# Fitting a nanobody to glyoxal reductase

The binding site on glyoxal reductase from Alloscardovia poses a mixed chemical problem. Its aromatic rings and methionine invite nonpolar packing, but they lie among polar and charged groups, mostly on loops, that are costly to bury without partners. Every structure and binding outcome discussed here comes from computational prediction rather than measurement.

Target sequence, possibly a single domain of the enzyme: MPKTTPNTTHPHTLLLRNGVRIPALGFGTFQPSASAGEGISDETAEDAVFEALKVGYRLIDTAAFYQTEGAVGRAVRRAQDELGIAREEIFVTSKLWVTDTTYDGALRAYDRSLERSGLDYLDLYLIHNPMHDVFGAWRALTELYTAGRVKSIGVSNFRVLGSRTSLCSARLLRT

Starting nanobody: EVQLVESGGGLVQAGGSLRLSCVASGIDISGDELAWYRQPPGNERDWVATIYGSRVAYADSVKGRFTVSRDNAKNTLYLQMNSLEPEDTATYYCWDEYYRIWGQGTLVTVSS

Predicted starting complex, target first:
Amino acid sequence: MPKTTPNTTHPHTLLLRNGVRIPALGFGTFQPSASAGEGISDETAEDAVFEALKVGYRLIDTAAFYQTEGAVGRAVRRAQDELGIAREEIFVTSKLWVTDTTYDGALRAYDRSLERSGLDYLDLYLIHNPMHDVFGAWRALTELYTAGRVKSIGVSNFRVLGSRTSLCSARLLRT
Amino acid sequence: EVQLVESGGGLVQAGGSLRLSCVASGIDISGDELAWYRQPPGNERDWVATIYGSRVAYADSVKGRFTVSRDNAKNTLYLQMNSLEPEDTATYYCWDEYYRIWGQGTLVTVSS
Repeated sequence: MPKTTPNTTHPHTLLLRNGVRIPALGFGTFQPSASAGEGISDETAEDAVFEALKVGYRLIDTAAFYQTEGAVGRAVRRAQDELGIAREEIFVTSKLWVTDTTYDGALRAYDRSLERSGLDYLDLYLIHNPMHDVFGAWRALTELYTAGRVKSIGVSNFRVLGSRTSLCSARLLRT
Repeated sequence: EVQLVESGGGLVQAGGSLRLSCVASGIDISGDELAWYRQPPGNERDWVATIYGSRVAYADSVKGRFTVSRDNAKNTLYLQMNSLEPEDTATYYCWDEYYRIWGQGTLVTVSS
């Protein structure tokens, strides 16, 4: 994706096929570096997400595997309380982990992601890895989407070759 | 050219050890979410282990026996496999989640 300065008054969006708008500029929540010399704390992740929202990011990327879903939820609440940014202005993406990539696993994993984050819904729920019972997992995600329990679903498939910049993308896949 | 190349597979007796390597070229895998998968003969590819920064996770079937690690200076992902069992027989693949590419695989055969 192209480099842009966040637009806090009228952020750029991309329109998904289901009419959902996704912000073009996103913030990833993984803080992986062991080279930092200290472990990654929930407070550090929460503060980073909060500061990203403060400077105008509106797409927040997390995943069950990252273990940052709780930090994201807390940062979203702080942004609502302290910055006046409504929940619907914030696009939160999370991802189904590989061990939960089955029909029943995906249904349970979505509920656990909401529980960990404290959010009432996710804007986008993605299959993280394209392995195991992907069709069963997709069926479960489709049911969540159709029931209105998640705004959009997809498979994590965005890639920029030769670049370390990771940008979240999604598409609605038909069943 | 962008590729991942696995090596270190071979024939080993049950109880033995092997160390697999996955060397990346044409891309820098430092900081990427990296994983090992395996495909037993006649079966689908199964997740084995993932490393992303300091965070590691293992499939239940390999916990305590396998260790995933990385050497960013060598652009290499490793899998140390100890206490091998015949059920570990498979072609082992490395996976880079960021680039969404597979290696070619290296065959591990564990004889009883």

Numbering is sequential along each chain and follows no antibody scheme. Each variant carries mutations in the template, meaning the best binder so far. Initially, the binder's framework rests against target Trp97, Val98, Thr99, Met131 and His132. Among its complementarity-determining regions (CDRs), CDR1 meets target His128, CDR2 covers the patch around target Phe65, and CDR3 reaches target Asn129 and Ser156.

## 1. G53L and D96K

Binder Gly53 in CDR2 grazes target Phe30 and Pro32, while Asp96 in CDR3 lies at the edge of target Arg159. In the prediction, the G53L/D96K variant looks like a far worse binder than the template. No reliable binding geometry emerges. Leucine may crowd the loop or lysine may repel the arginine, but their effects cannot be separated.

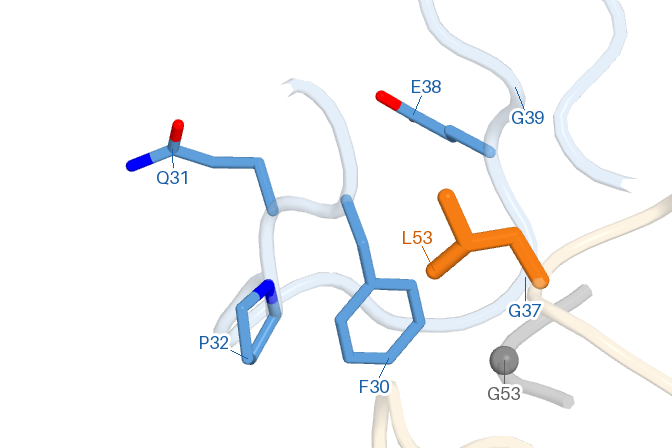
G53L is shown near target Phe30 and Pro32, with the old residue gray, the new one orange and target residues blue. These views use one predicted model apiece and draw its polar contacts as dashes; the text follows the consensus of the predictions, so the two can differ.

## 2. R55Y and Y99F

Binder Arg55 in CDR2 lies against target Phe65 and Gln67 and hydrogen-bonds to the latter; Tyr99 in CDR3 brushes target Arg159. With R55Y and Y99F, binding is expected to fall sharply. The variant cannot be placed with confidence. Loss of the arginine's contacts is a plausible cause, although neither mutation is isolated.

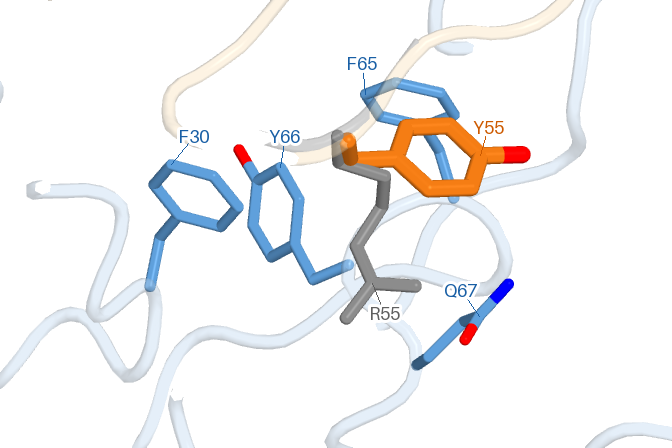
R55Y is laid onto the template's pose beside target Phe65, Tyr66 and Gln67.

## 3. Y52R

Binder Tyr52 in CDR2 sits among target Phe30, Pro32, Phe65 and Tyr66. Applied to the template, Y52R is predicted to disfavor binding strongly. No dependable complex results, perhaps because arginine's broad guanidinium group is difficult to accommodate among these rings.

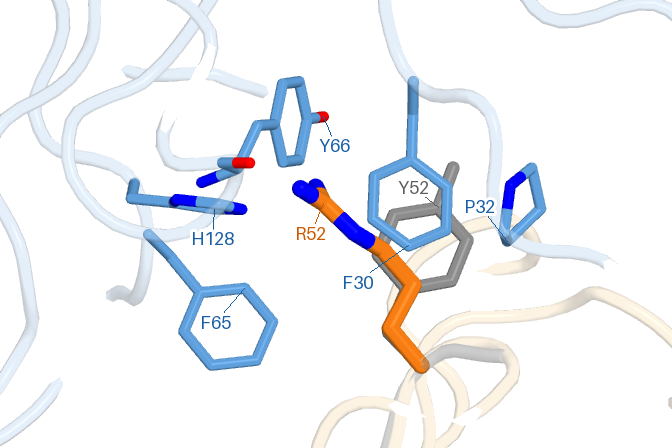
Y52R is laid onto the template's pose among target Phe30, Pro32, Phe65 and Tyr66.

## 4. Y99R and I101F

In the binder's CDR3, Tyr99 only skims target Arg159, and Ile101 has no persistent partner. The modelled Y99R/I101F variant looks like a much poorer binder than the template. Its placement is uncertain, and the sparse original contacts do not explain the loss. Repulsion between arginines or an altered loop shape could contribute.

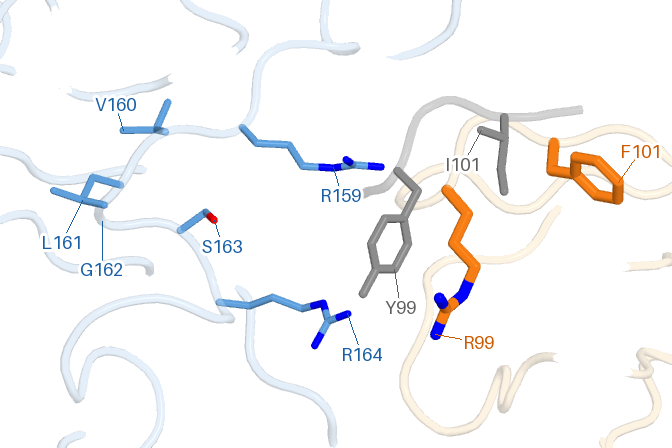
Y99R and I101F are shown with the target segment from Arg159 to Arg164.

## 5. R55V

R55V puts a short, branched side chain in place of the binder arginine that contacts target Phe65 and Gln67. Binding is expected to decrease greatly relative to the template. The nanobody finds no well-defined position. Valine has neither arginine's reach nor its side-chain hydrogen-bond donors, suggesting that one or both matter here.

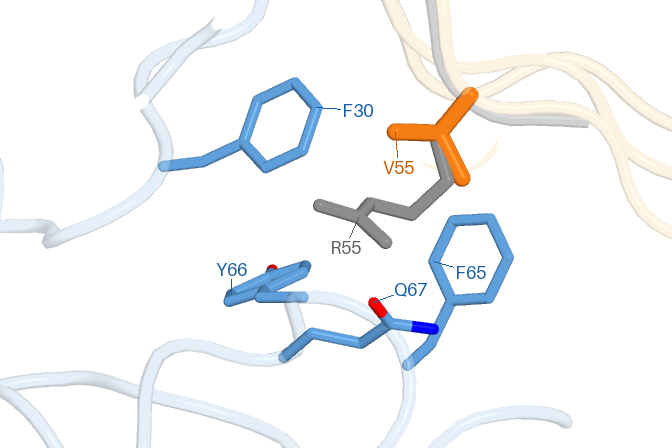
R55V is superimposed on the template's pose near target Phe65 and Gln67.

## 6. G53S and A57P

In CDR2, binder Gly53 lightly meets target Phe30 and Pro32, and binder Ala57 rests on target Phe65. Together, G53S and A57P strongly disfavor predicted binding. No trustworthy arrangement is found. Both mutations restrict the backbone, and proline also removes an amide hydrogen, so either might distort CDR2.

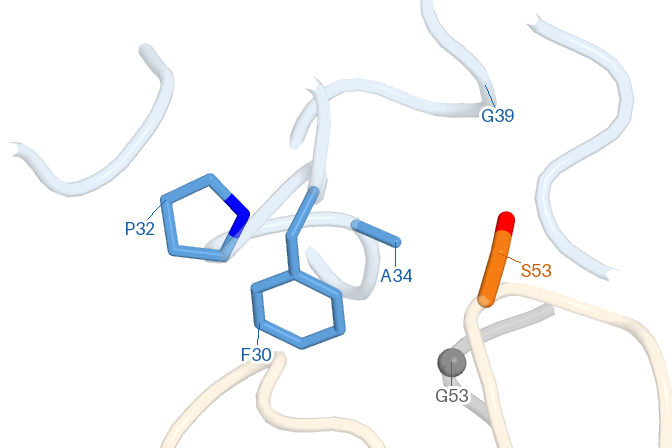
G53S is shown near target Phe30, Pro32 and Ala34.

## 7. S30I and Y98D

Binder Ser30 in CDR1 has no lasting target contact, and Tyr98 in CDR3 grazes target Phe158, Arg159 and Val160. The S30I/Y98D variant looks like a better binder in the prediction and becomes the template. Binder Asp98 forms a salt bridge with target Arg159, and binder Arg100 gains a hydrogen bond to the backbone of target Asn157. Since binder Ile30 finds no steady partner, charge pairing is the likelier explanation, though it is not tested alone.

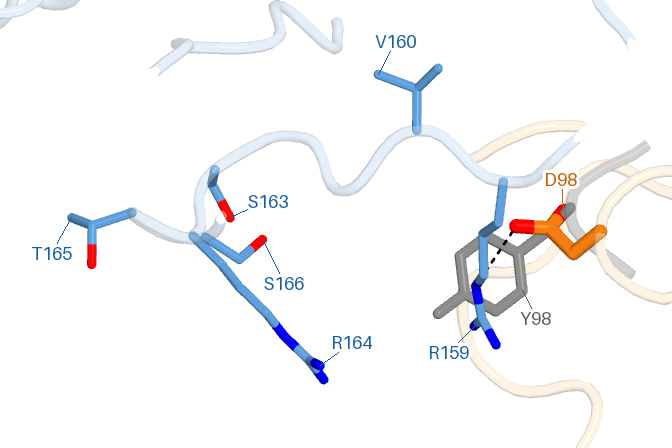
Y98D is shown with target Arg159, Val160 and Arg164.

## 8. S54Y and D98E

Binder Ser54 in CDR2 brushes target Pro32 and Ser33, while binder Asp98 pairs with target Arg159. With S54Y and D98E, binding is expected to increase, and both are carried forward. Binder Tyr54 lies against target Phe30, Gly37, Glu38 and Ile40, and binder Arg100 reaches target Pro130, but binder Glu98 loses the salt bridge. The added packing may outweigh that loss, although credit belongs to the pair.

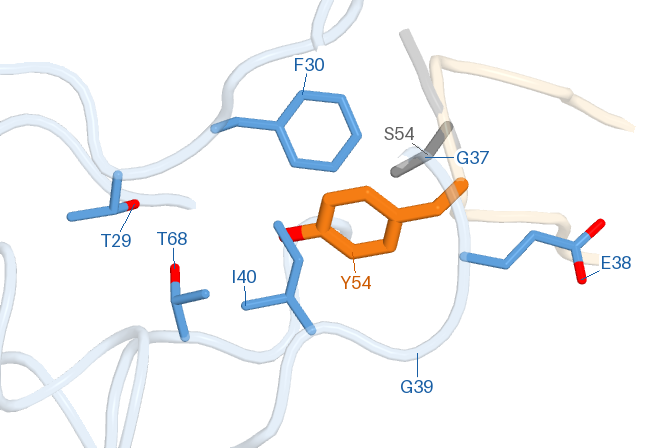
S54Y is shown with target Phe30, Gly37, Glu38 and Ile40.

## 9. R100S

Binder Arg100 in CDR3 contacts target Pro130 and hydrogen-bonds to the backbone of target Ser156. R100S is predicted to favor binding and enters the template. The serine has no stable contact, and binder Glu97 loses its hydrogen bond to target Asn129, against which binder Trp95 now packs. Removing a bulky cation may let the loop settle more comfortably, even at the cost of hydrogen bonds.

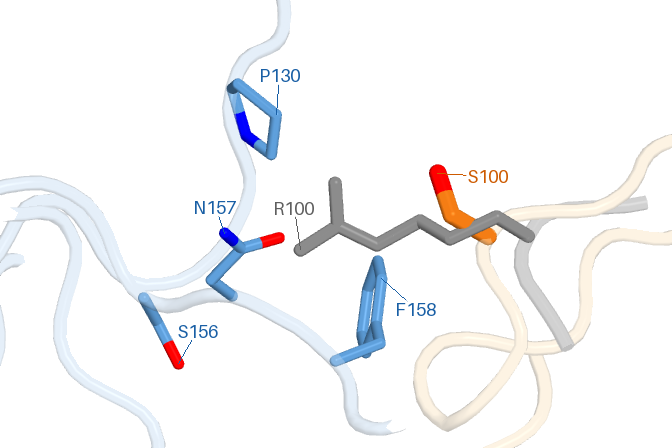
R100S is shown with target Pro130, Ser156, Asn157 and Phe158.

## 10. T50E, G53Q and E97D

Binder Thr50 in CDR2 nestles against target Phe65 and Trp97. Binder Gly53 skims the target loop around Pro32, and Glu97 in CDR3 lightly meets target His128, Asn129, Ser156 and Phe158. The computed T50E/G53Q/E97D variant looks far worse than the template. It has no reliable docking geometry. Burying a carboxylate against aromatic rings could be costly, but the other mutations may also contribute.

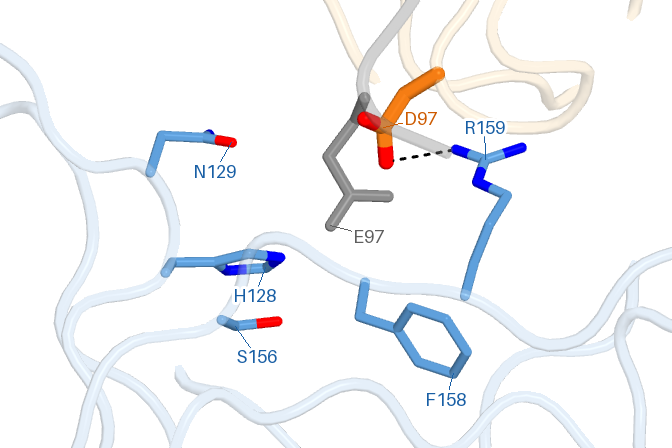
E97D is shown with target His128, Asn129, Ser156 and Phe158.

## 11. Y52K and E98Y

Binder Tyr52 contacts target Phe30, Pro32, Phe65 and Tyr66, whereas binder Glu98 just reaches target Phe158 and Arg159. With Y52K and E98Y, binding is expected to stay about level, and the template is unchanged. Binder Lys52 leans on target Phe30 and hydrogen-bonds to target Tyr66, while binder Tyr98 has no regular partner. Lysine's slimmer tip may fit where arginine's does not, although the two are tested in different templates.

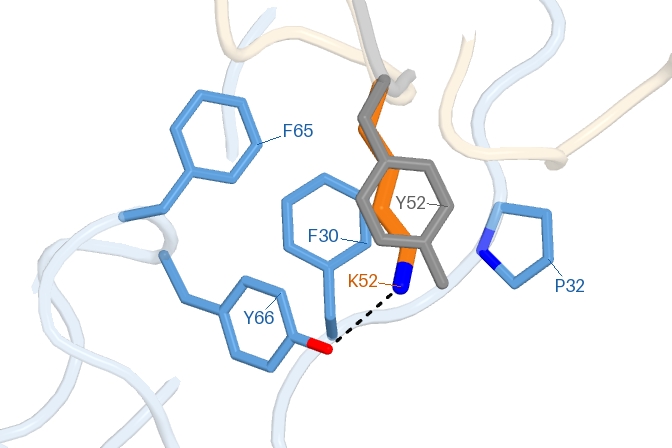
Y52K is shown among target Phe30, Pro32, Phe65 and Tyr66.

## 12. Y54S

Binder Tyr54 now rests on target Phe30, Glu38 and Gly39. The reversion Y54S is predicted to be roughly binding-neutral and is not adopted. Serine hydrogen-bonds to target Gln31, which may offset the lost packing. The ring therefore appears dispensable in this template.

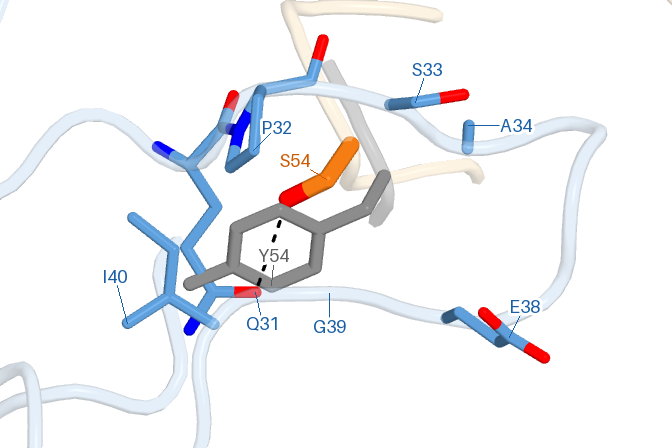
Y54S is shown with target Gln31, Glu38 and Gly39.

## 13. E98G

Binder Glu98 has only marginal contact with target Phe158 and Arg159. The modelled E98G variant looks neither better nor worse than the template, which is retained. Glycine forms a backbone-to-backbone hydrogen bond with target Arg159. Such a bond needs no side chain and may replace what little the glutamate supplies.

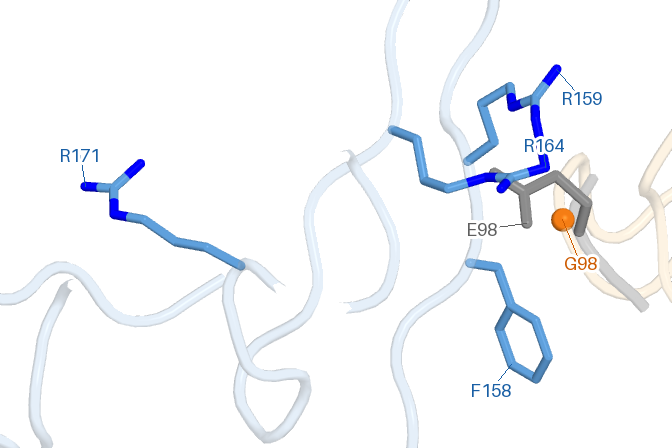
E98G is shown with target Phe158 and Arg159.

## 14. Y54T and E97D

Binder Tyr54 covers target Phe30, Glu38 and Gly39, while binder Glu97 sits loosely by target Asn129 and its neighbors. With Y54T and E97D, binding is expected to decrease, so neither is kept. Binder Thr54 merely grazes target Glu38, and binder Asp97 hydrogen-bonds to target Asn129. Threonine may give up the packing without serine's compensating bond, or the shorter acid may strain CDR3.

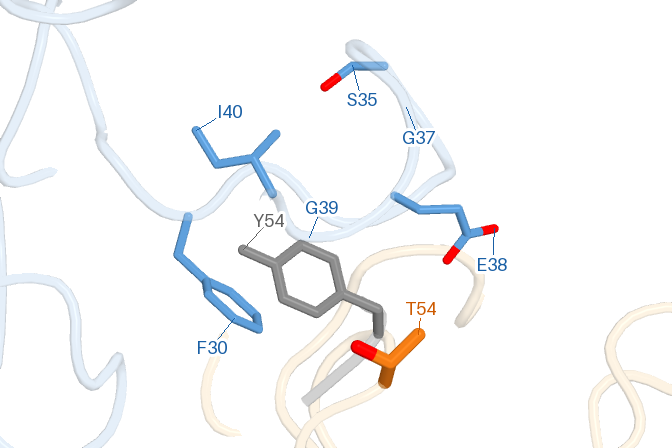
Y54T is shown with target Phe30, Glu38 and Gly39.

## 15. Y54R and R55K

Binder Tyr54 contacts target Phe30, Glu38 and Gly39. Beside it, binder Arg55 now lies along target Phe30, Phe65 and Gln67 and hydrogen-bonds to the Phe65 backbone. Applied together, Y54R and R55K are predicted to disfavor binding. Binder Arg54 meets target Ala36, Gly37 and Glu38, while binder Lys55 keeps the old packing but bonds to target Gln67 instead. The lost backbone bond may matter, though neither mutation is isolated.

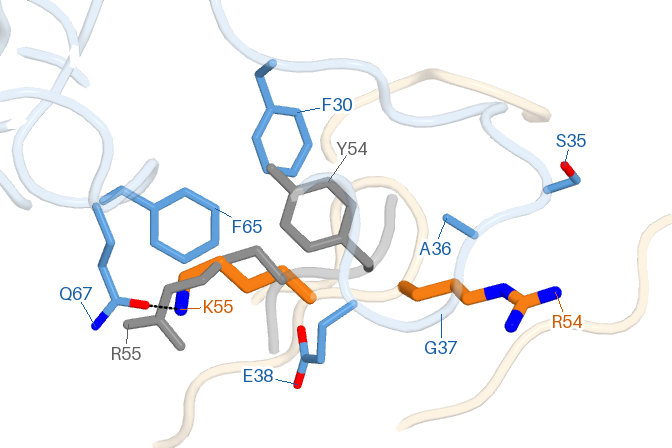
Y54R and R55K are shown with target Phe30, Glu38, Phe65 and Gln67.

## 16. E33D and Y52F

Binder Glu33 in CDR1 hydrogen-bonds to target His128 and Asn129, and binder Tyr52 occupies the patch around target Phe65. In the prediction, the E33D/Y52F variant looks like a far weaker binder than the template. Although both mutations are conservative, no convincing complex forms. Aspartate may fall short of its polar partners, but a role for the missing tyrosine hydroxyl cannot be excluded.

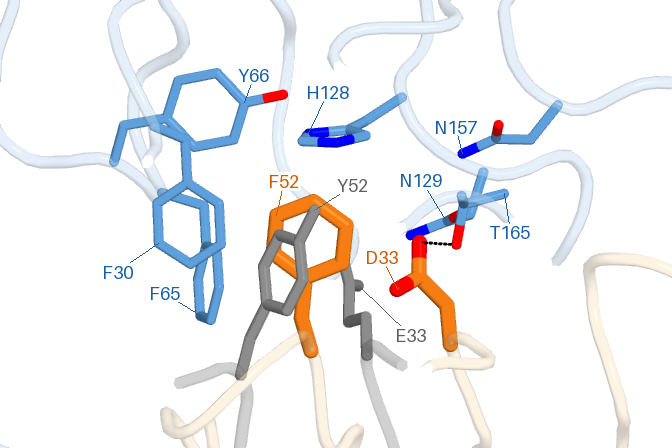
Y52F and E33D are shown with target Phe65, Tyr66, His128 and Asn129.

## 17. G31F, T50S and R55Y

Binder Gly31 in CDR1 brushes target Pro32, binder Thr50 meets target Phe65 and Trp97, and binder Arg55 spans target Phe30, Phe65 and Gln67. With G31F, T50S and R55Y, binding is expected to drop steeply.

Binder Phe31 nevertheless contacts target Pro32 and Leu161, and binder Ser50 keeps threonine's partners. Binder Tyr55 lies on target Phe65 and Tyr66, with its hydrogen bond going to the backbone of target Thr29. Binder Val56 and Trp95 gain packing, while binder Tyr52 and Tyr54 lose target Pro32 and Phe30, respectively. CDR2 may have shifted unfavorably, but the contacts do not explain so large a loss.

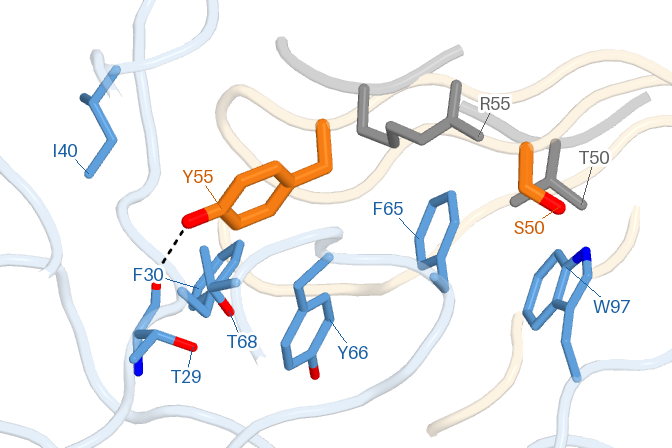
R55Y and T50S are shown with target Thr29, Phe65, Tyr66 and Trp97.

## 18. Y52K, Y54S and S100N

Binder Tyr52 sits among target Phe30, Pro32, Phe65 and Tyr66, binder Tyr54 meets target Phe30, Glu38 and Gly39, and binder Ser100 lacks a steady partner. Together, Y52K, Y54S and S100N are predicted to favor binding, and all are kept.

Binder Lys52 rests against target Phe30 and Phe65, binder Ser54 grazes target Ser33 and Ser35, and binder Asn100 reaches target Phe158. Target Arg159 gains a salt bridge with binder Asp32, a backbone hydrogen bond with binder Glu98 and packing from binder Tyr99. Closer engagement of this target loop plausibly explains the gain, which cannot be assigned to one mutation.

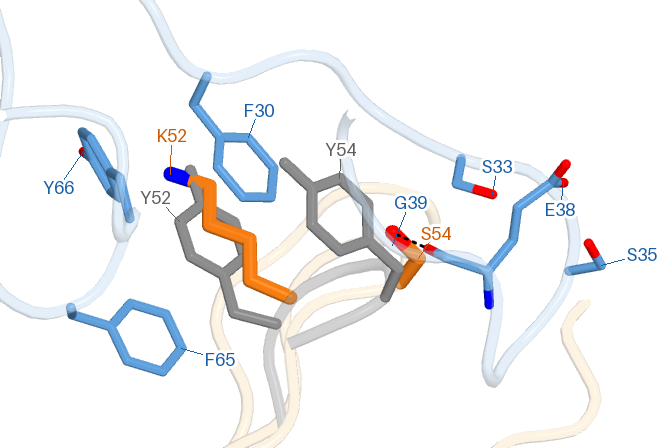
Y54S and Y52K are shown with target Phe30, Ser33, Ser35 and Phe65.

## What the target asks of a binder

Variant 18 is the best design overall, with predicted binding far better than that of the starting nanobody. Its net mutations are S30I, Y52K, Y98E and R100N.

Final sequence: EVQLVESGGGLVQAGGSLRLSCVASGIDIIGDELAWYRQPPGNERDWVATIKGSRVAYADSVKGRFTVSRDNAKNTLYLQMNSLEPEDTATYYCWDEEYNIWGQGTLVTVSS

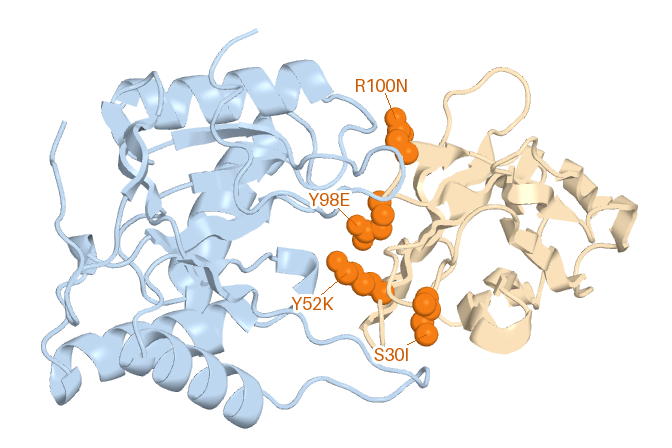
The final complex is shown with the target pale blue, the binder pale orange and side chains that differ from the start as orange spheres.

The predictions favor a binder that covers the target's nonpolar groups. Binder Tyr37, Trp95 and Trp102 surround target Met131, and binder Trp47 lies across target Trp97, Val98 and Thr99, although no variant tests these aromatic residues. Against target Phe65, the favored designs keep small, uncharged side chains at binder positions 50 and 57 and arginine at 55. Binder position 52 accommodates tyrosine or lysine, and 54 tyrosine or serine.

At the polar edge, the predictions favor keeping binder Glu33 within reach of target His128 and Asn129, offering acids at binder positions 32 and 98 to target Arg159, and placing a small, neutral polar residue at 100. The acid at 98 depends on context, since glycine serves about as well in one template.

The clearest mutations to avoid are Y52R and R55V, each strongly unfavorable alone in the predictions. Shortening binder Glu33 or Glu97, charging Thr50, enlarging Gly53, placing proline at 57 and adding positive charge to CDR3 also accompany poorer predicted binding, but these are tested only alongside other mutations and remain provisional warnings.